Shaping a minibinder for a bacterial NIPSNAP family protein

A proline sits in a loop of the target, a bacterial NIPSNAP family protein, between a helix and a strand that both carry charged side chains. An 81-residue helical minibinder is modelled against this surface. All structures and effects on binding described here come from computer prediction, not from laboratory measurement.

Target sequence: MTAMSERIFELRTYVTNPGKLAALHRRFREHTLGLFERHGMEVVGFFTPTEGPDAERTLIYLLAFPDRATADQAWQNFRTDPDWIKAKDESEVDGPLMERIESQFLDPTDYSPVR

Starting binder: GSELEFLLNITYEEFLAAMRAALETPEEEAALNRYDGYIWYQYEWAVKKIKKASGGKLSDEEIRALAFEKAREVLKKEASQ

The two are predicted to dock like this:
Amino acid sequence: MTAMSERIFELRTYVTNPGKLAALHRRFREHTLGLFERHGMEVVGFFTPTEGPDAERTLIYLLAFPDRATADQAWQNFRTDPDWIKAKDESEVDGPLMERIESQFLDPTDYSPVR
Amino acid sequence: GSELEFLLNITYEEFLAAMRAALETPEEEAALNRYDGYIWYQYEWAVKKIKKASGGKLSDEEIRALAFEKAREVLKKEASQ
Repeated sequence: MTAMSERIFELRTYVTNPGKLAALHRRFREHTLGLFERHGMEVVGFFTPTEGPDAERTLIYLLAFPDRATADQAWQNFRTDPDWIKAKDESEVDGPLMERIESQFLDPTDYSPVR
Repeated sequence: GSELEFLLNITYEEFLAAMRAALETPEEEAALNRYDGYIWYQYEWAVKKIKKASGGKLSDEEIRALAFEKAREVLKKEASQ
């Protein structure tokens, strides 16, 4: 009876500057995961490419939100969190970690086991 | 923390609104939708670099304006690819 409201997903791709992927992984393990939990940002998964020209510099992850407005608010709360600001600044004392950042919002298909 | 907040005293949302108001083509809009985090990141680093290079001689408004133009340049580059 209840029509299922499909969640919205966000696929994010980080390509680091050379040699910076380990620092990015450390920031996720030590800070970002806890901050995502604090702000209600559900992680579906974190991945690295198995192969390809940028595999050693790439982190890909998928988040889930109830809707786009909730996603926008969660990101705003995350970006202004003093603990995030401190963690980001500390991880980047030797320069920016990222060479490129991409984001794409996605709707699940009706056959997706994750919806 | 407070130094970054001083340099970036506009919100991400205010920044995006300004970028959207300055859009010139559908290709720029598509690029902004896909690369918004990267464009903001470029703005943040431009603020840091310009402030350091200025030696305290530029106002916050002048620093933001220069950093915004840098972010616009990055957006145009992404839109042309």

That proline is target P96. The binder's third helix lies across the site, with Y41 and W45 at the loop, E44 beside target helix residue K88, and R34, Y35 and Y38 along the target strand from E99 to S103. Each trial makes replacements in the working design, the best binder so far, and they carry forward only if predicted affinity rises.

Problem 1. What follows from E13D in the binder's second helix and N33H in its third?

Solution. Predicted affinity falls. Binder E13 rests against target Q76 and forms a salt bridge with target R79, whereas the shorter aspartate only grazes Q76. Position 33 makes marginal contact either way, so lost reach is the likelier cause.

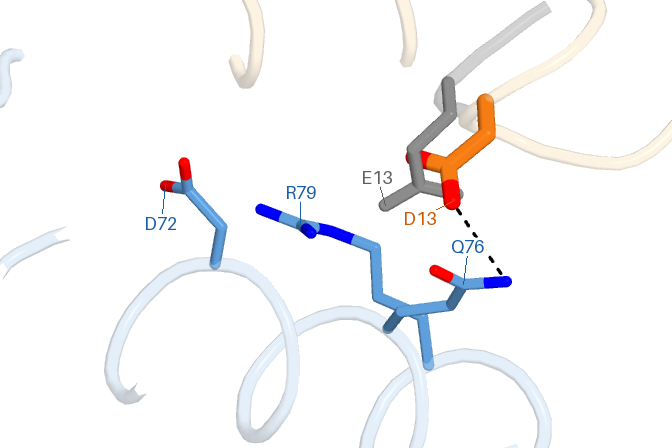
E13D near target D72, Q76 and R79, with the old side chain gray, the new one orange and target residues blue. The close-ups each come from a single predicted structure, whose polar contacts are dashed; the description keeps to bonds found in a majority of the models.

Problem 2. How does the binder fare with R34Y and K48E, both in its third helix?

Solution. Predicted affinity falls sharply, and the variant cannot be placed reliably. Binder R34 pairs with target E102 and makes a backbone hydrogen bond to target S103, while binder K48 brushes target D89. Removing positive charges near acidic residues may be the trouble.

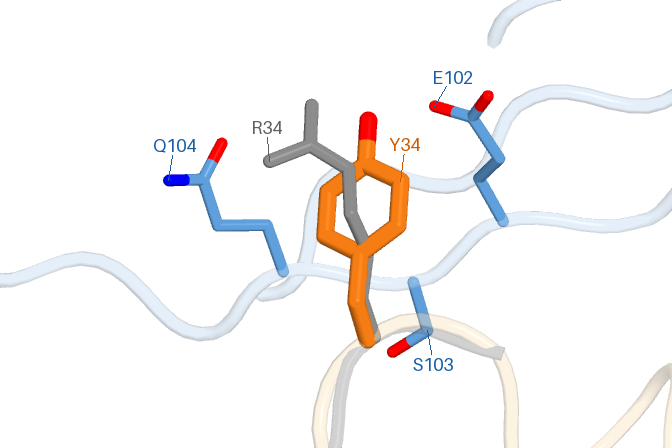
R34Y overlaid on the earlier pose, beside target E102, S103 and Q104.

Problem 3. What do D36S and Y41F do in the third helix?

Solution. There is a large fall in predicted affinity, with no dependable pose. Binder D36 only skims target S103, but Y41 nestles among target K88, E92, P96, M98 and I101, hydrogen bonding to E92 and the backbone of L97 and M98. Phenylalanine lacks the hydroxyl for those bonds, which is probably the greater loss.

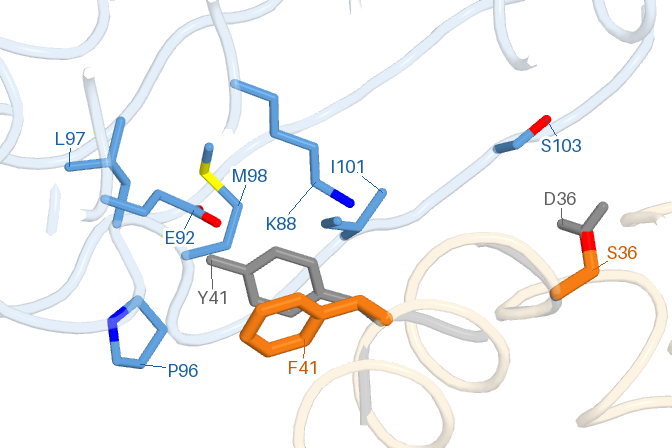
Y41F and D36S on the earlier pose, with target K88, E92, P96, L97, M98, I101 and S103.

Problem 4. What happens when Y12Q, in the second helix, accompanies R34Y?

Solution. Predicted affinity falls steeply, and the binder's placement becomes uncertain. The replacements remove a ring that lies against target R79 and the charge that pairs with target E102. Suspicion rests on R34Y, shared with trial 2, although neither trial isolates it.

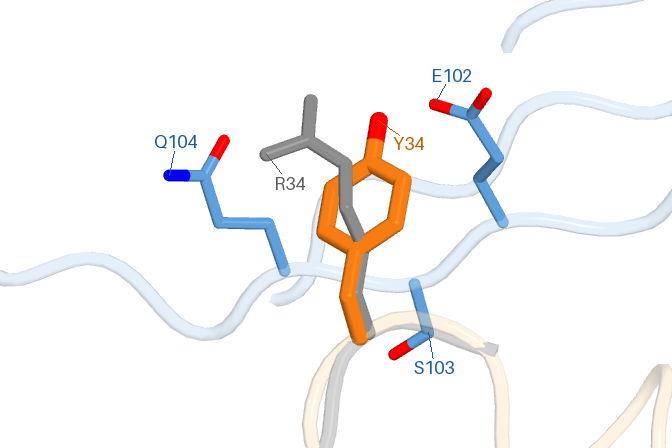
R34Y superimposed on the earlier pose, near target E102, S103 and Q104.

Problem 5. How does the design respond to N33E and E44P in its third helix?

Solution. Predicted affinity falls a long way, leaving no trustworthy pose. Binder N33 hardly meets the target, but E44 forms a salt bridge with target K88. Proline cannot supply that charge and, lacking a backbone amide hydrogen, may also distort the helix.

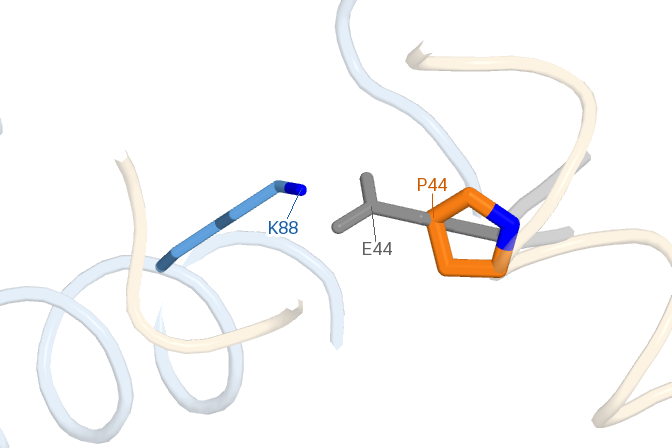
E44P on the earlier pose, beside target K88.

Problem 6. What is the effect of E13R together with D36V?

Solution. Predicted affinity falls. Binder R13 still touches target Q76, but the salt bridge to target R79 is gone, and V36 has no lasting contact. The binder shifts: its Y12 gains contact with target Q76 and a hydrogen bond to R79, while its Y38 stops packing against target E99. As in trial 1, the lost charge pair may contribute.

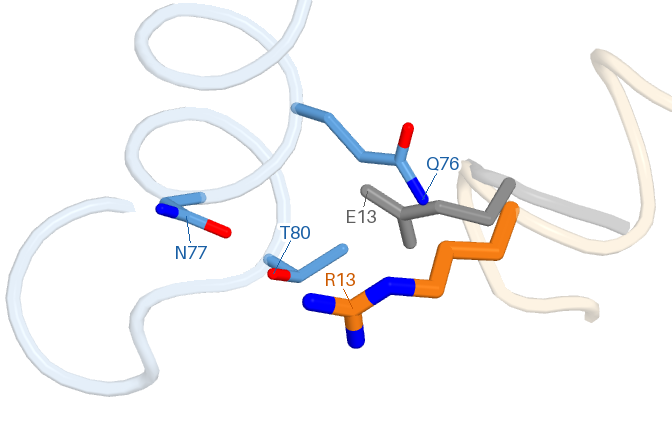
E13R near target Q76, N77 and T80, with the old binder overlaid on the new pose.

Problem 7. What comes of E5Y in the first helix and Y38R in the third?

Solution. Predicted affinity falls heavily, and no convincing complex emerges. Binder E5 merely grazes target I85, whereas Y38 covers target E99, R100 and I101 and hydrogen bonds to the E99 backbone. A flexible, charged arginine is plausibly a poor substitute for that ring.

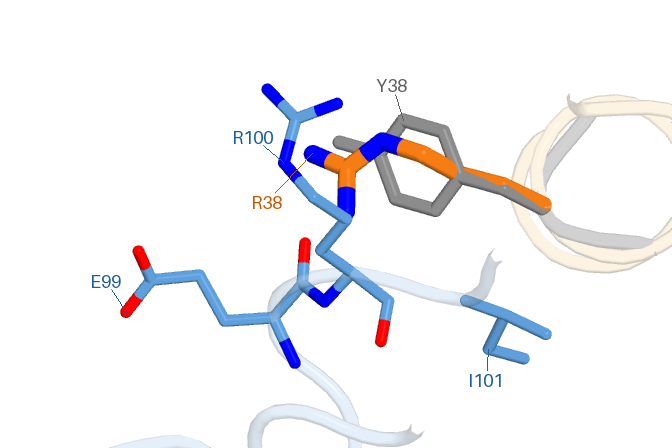
Y38R on the earlier pose, against target E99, R100 and I101.

Problem 8. Where do L4S, in the first helix, and Y12F leave the design?

Solution. Predicted affinity holds about level, so neither is kept. Binder position 4 has no stable target contact, and F12 lies against target R79 as tyrosine does. The ring appears sufficient there.

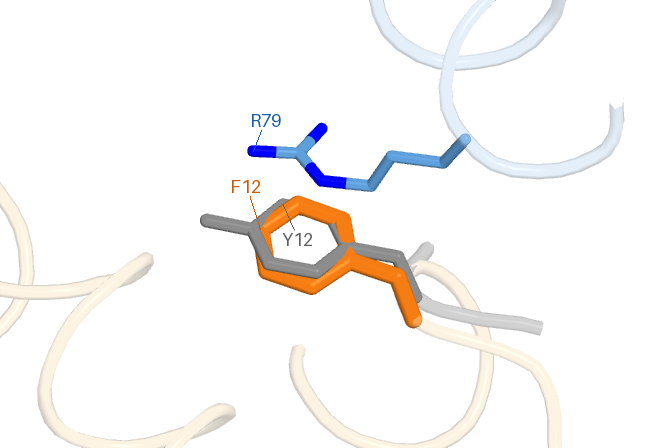
Y12F beside target R79.

Problem 9. What do D36E and Y38F bring to the third helix?

Solution. Predicted affinity rises, and both replacements enter the working design. Binder F38 keeps the packing against target E99, R100 and I101 but gives up the hydrogen bond, while E36 loses a faint touch on target S103. These contacts do not explain the gain. Perhaps the tyrosine hydroxyl costs more to strip of water than its bond repays.

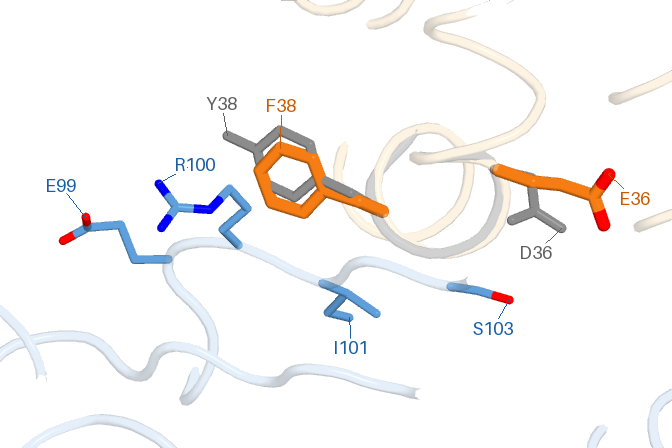
Y38F and D36E with target E99, R100, I101 and S103.

Problem 10. How do E3V and L4S, both in the first helix, affect the working design?

Solution. Predicted affinity is essentially unchanged, and the pair is left behind. Neither position steadily touches the target before or after.

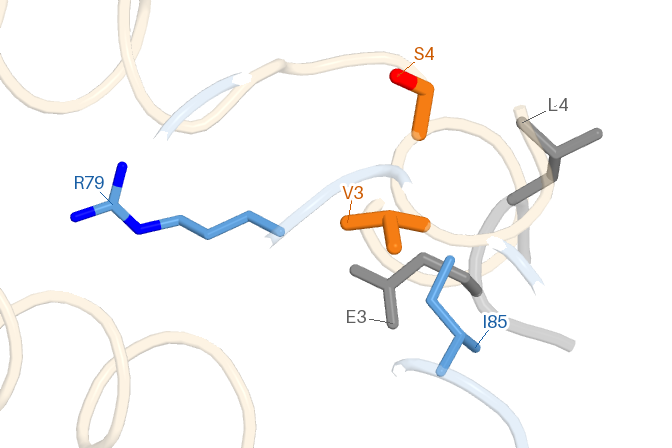
E3V and L4S, shown with target R79 and I85.

Problem 11. What results from R34K combined with F38Y?

Solution. Predicted affinity falls. Binder K34 retains the backbone bond to target S103 but touches target E102 without a salt bridge. Binder Y38 regains its bond to the target E99 backbone. Either replacement could be responsible, though the result fits the preference for phenylalanine suggested by trial 9.

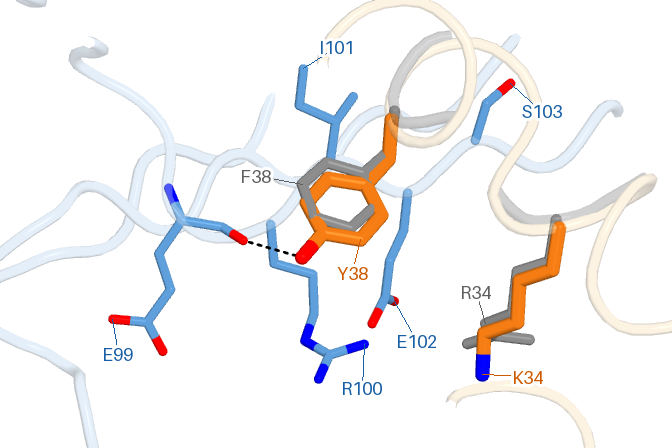
F38Y and R34K along target residues E99 to S103.

Problem 12. What happens with two leucines, E3L and R34L?

Solution. The fall in predicted affinity is large, and the pose is unresolved. Binder E3 has no regular target partner, which points toward R34L. Leucine could still offer a backbone hydrogen bond, but no charge to complement target E102.

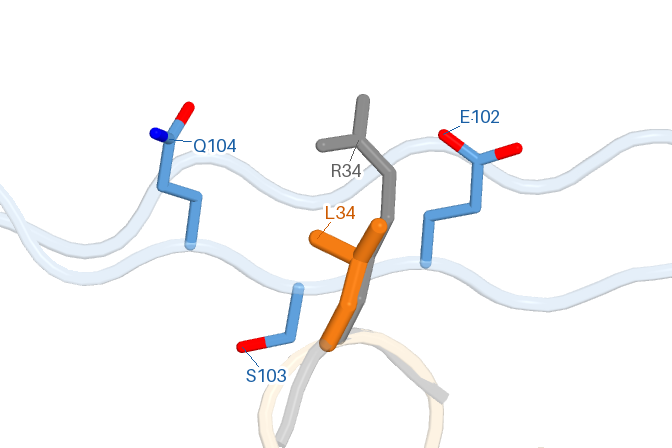
R34L on the earlier pose, near target E102, S103 and Q104.

Problem 13. How do the charge reversals E3R and E44K turn out?

Solution. Predicted affinity falls sharply, without a reliable placement. Of the two binder glutamates, only E44 engages the target. Lysine there would face target K88 with a like charge, probably turning attraction into repulsion.

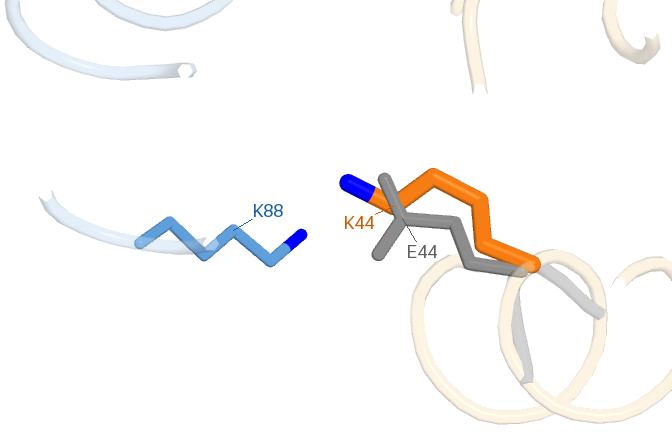
E44K on the earlier pose, next to target K88.

Problem 14. What follows from A18K in the second helix and G37D in the third?

Solution. Predicted affinity rises, and the working design takes on both. Binder G37 has no side chain and no steady contact, but D37 forms salt bridges with target R12, on a strand, and target R79, on a helix. Position 18 stays out of the interface, so these new charge pairs are the likely source of the gain.

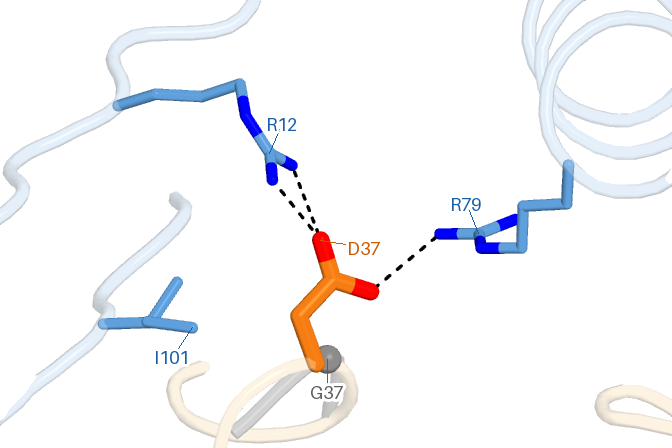
G37D with target R12, R79 and I101.

Problem 15. What do Y12F and R34K do in this working design?

Solution. Predicted affinity stays about the same, and neither carries forward. Binder F12 keeps its packing against target R79 but loses a hydrogen bond to it, and binder D37 ends up near the like-charged target E10. Binder K34 preserves the backbone bond to target S103 and touches E102. In this working design R34 already lacks its salt bridge, which may explain why lysine is tolerated.

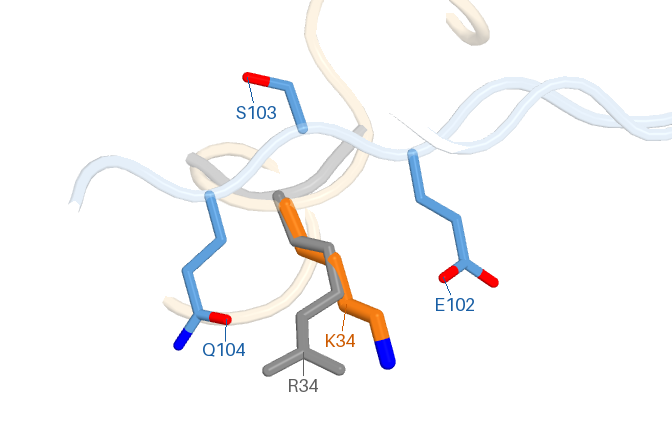
R34K beside target E102, S103 and Q104.

Problem 16. How does the design fare with F38Y and W45N in the third helix?

Solution. Predicted affinity falls steeply. Binder W45 spreads over target E92, G95 and P96, while the small asparagine reaches only P96. Binder Y38 hydrogen bonds to the target E99 backbone but no longer packs against that residue. Losing tryptophan's broad face probably adds to any cost of the tyrosine.

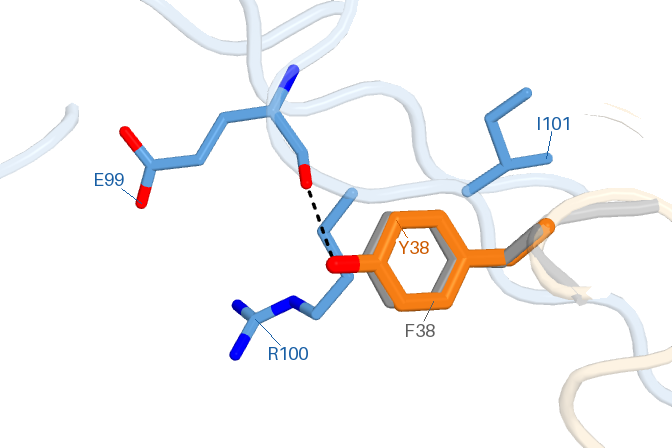
F38Y against target E99, R100 and I101.

Problem 17. What is the outcome of D37T with Y41F?

Solution. A large fall in predicted affinity follows, with no credible pose. Threonine lacks the charge that pairs with target R12 and R79, and phenylalanine cannot hydrogen bond to target E92 or the loop backbone. Both losses may matter, and their shares cannot be separated.

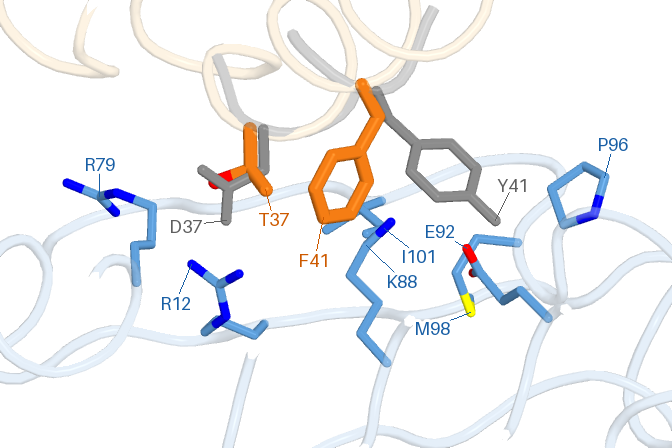
Y41F and D37T on the earlier pose, with target R12, R79, K88, E92, P96, M98 and I101.

Problem 18. What comes of Y41L and W45T, one helical turn apart?

Solution. Predicted affinity falls greatly. Binder L41 touches only target M98 and I101, without hydrogen bonds, and T45 has no lasting contact. Binder D37 picks up target I101, but Y35 and F38 lose their packing against target R100 and E99, respectively. The smaller side chains seem unable to hold the loop.

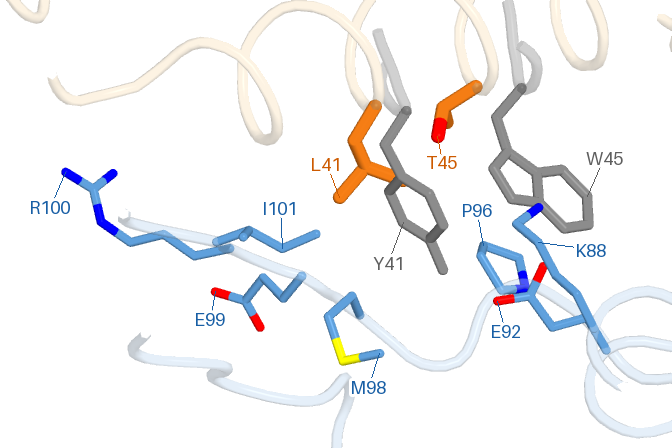
Y41L and W45T with target K88, E92, P96 and M98 to I101.

Problem 19. What happens when E44K is paired with W45H?

Solution. Predicted affinity falls far, and the binder's position is in doubt. Lysine again removes the acidic partner of target K88, and histidine offers less surface than tryptophan to target E92, G95 and P96. Since E44K also appears in trial 13, histidine's own effect remains unclear.

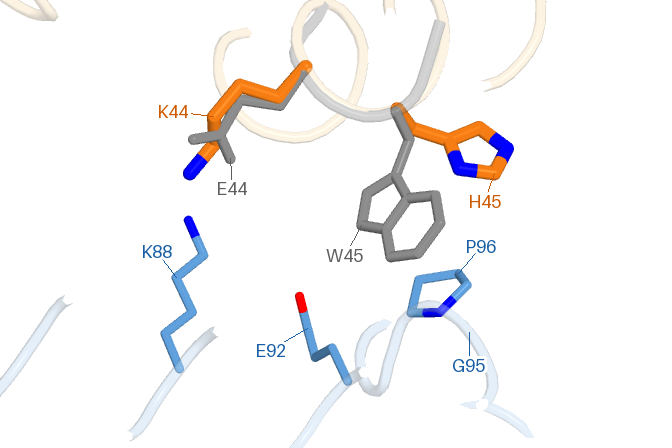
W45H and E44K on the earlier pose, with target K88, E92, G95 and P96.

The best design overall is the one from trial 14, carrying A18K, D36E, G37D and Y38F. Its predicted affinity is far above that of the start, and its interface is modelled with confidence.

Final binder: GSELEFLLNITYEEFLAKMRAALETPEEEAALNRYEDFIWYQYEWAVKKIKKASGGKLSDEEIRALAFEKAREVLKKEASQ

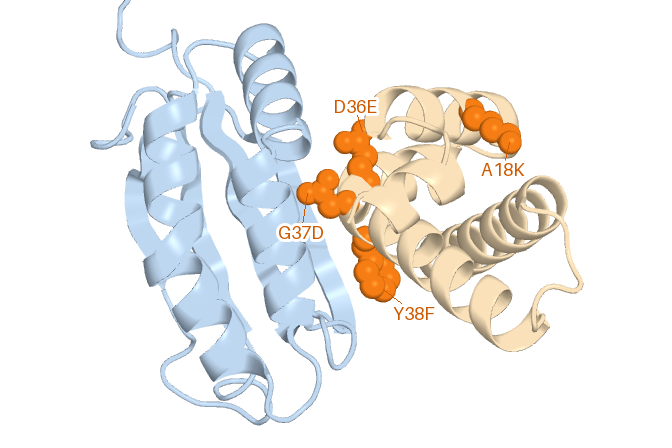
The final complex, with the target pale blue, the binder pale orange and side chains that differ from the start as orange spheres.

For this target, the predictions favor a helix that presents aromatic side chains flanked by matching charges. Binder position 41 suits tyrosine, whose hydroxyl reaches target E92 and the loop backbone. Position 45 suits a broad tryptophan over target G95 and P96, and position 38 suits phenylalanine against the strand. Around them, the favored charges are aspartate at 37 for target R12 and R79, glutamate at 44 for target K88, and a long basic residue at 34 near target E102, with arginine the safer choice. An aromatic ring at binder position 12 and glutamate at 13 support the interface. Binder Y35 and E78 also meet the strand, though no trial tests them.

The predictions weigh against shrinking the rings at 41 and 45, removing the hydroxyl at 41, putting arginine at 38, leaving 34 uncharged, or placing lysine or proline at 44. Because replacements come in pairs, each of these preferences is an inference. Binder positions 3 and 4, which make no steady contact with the target, appear freer to vary.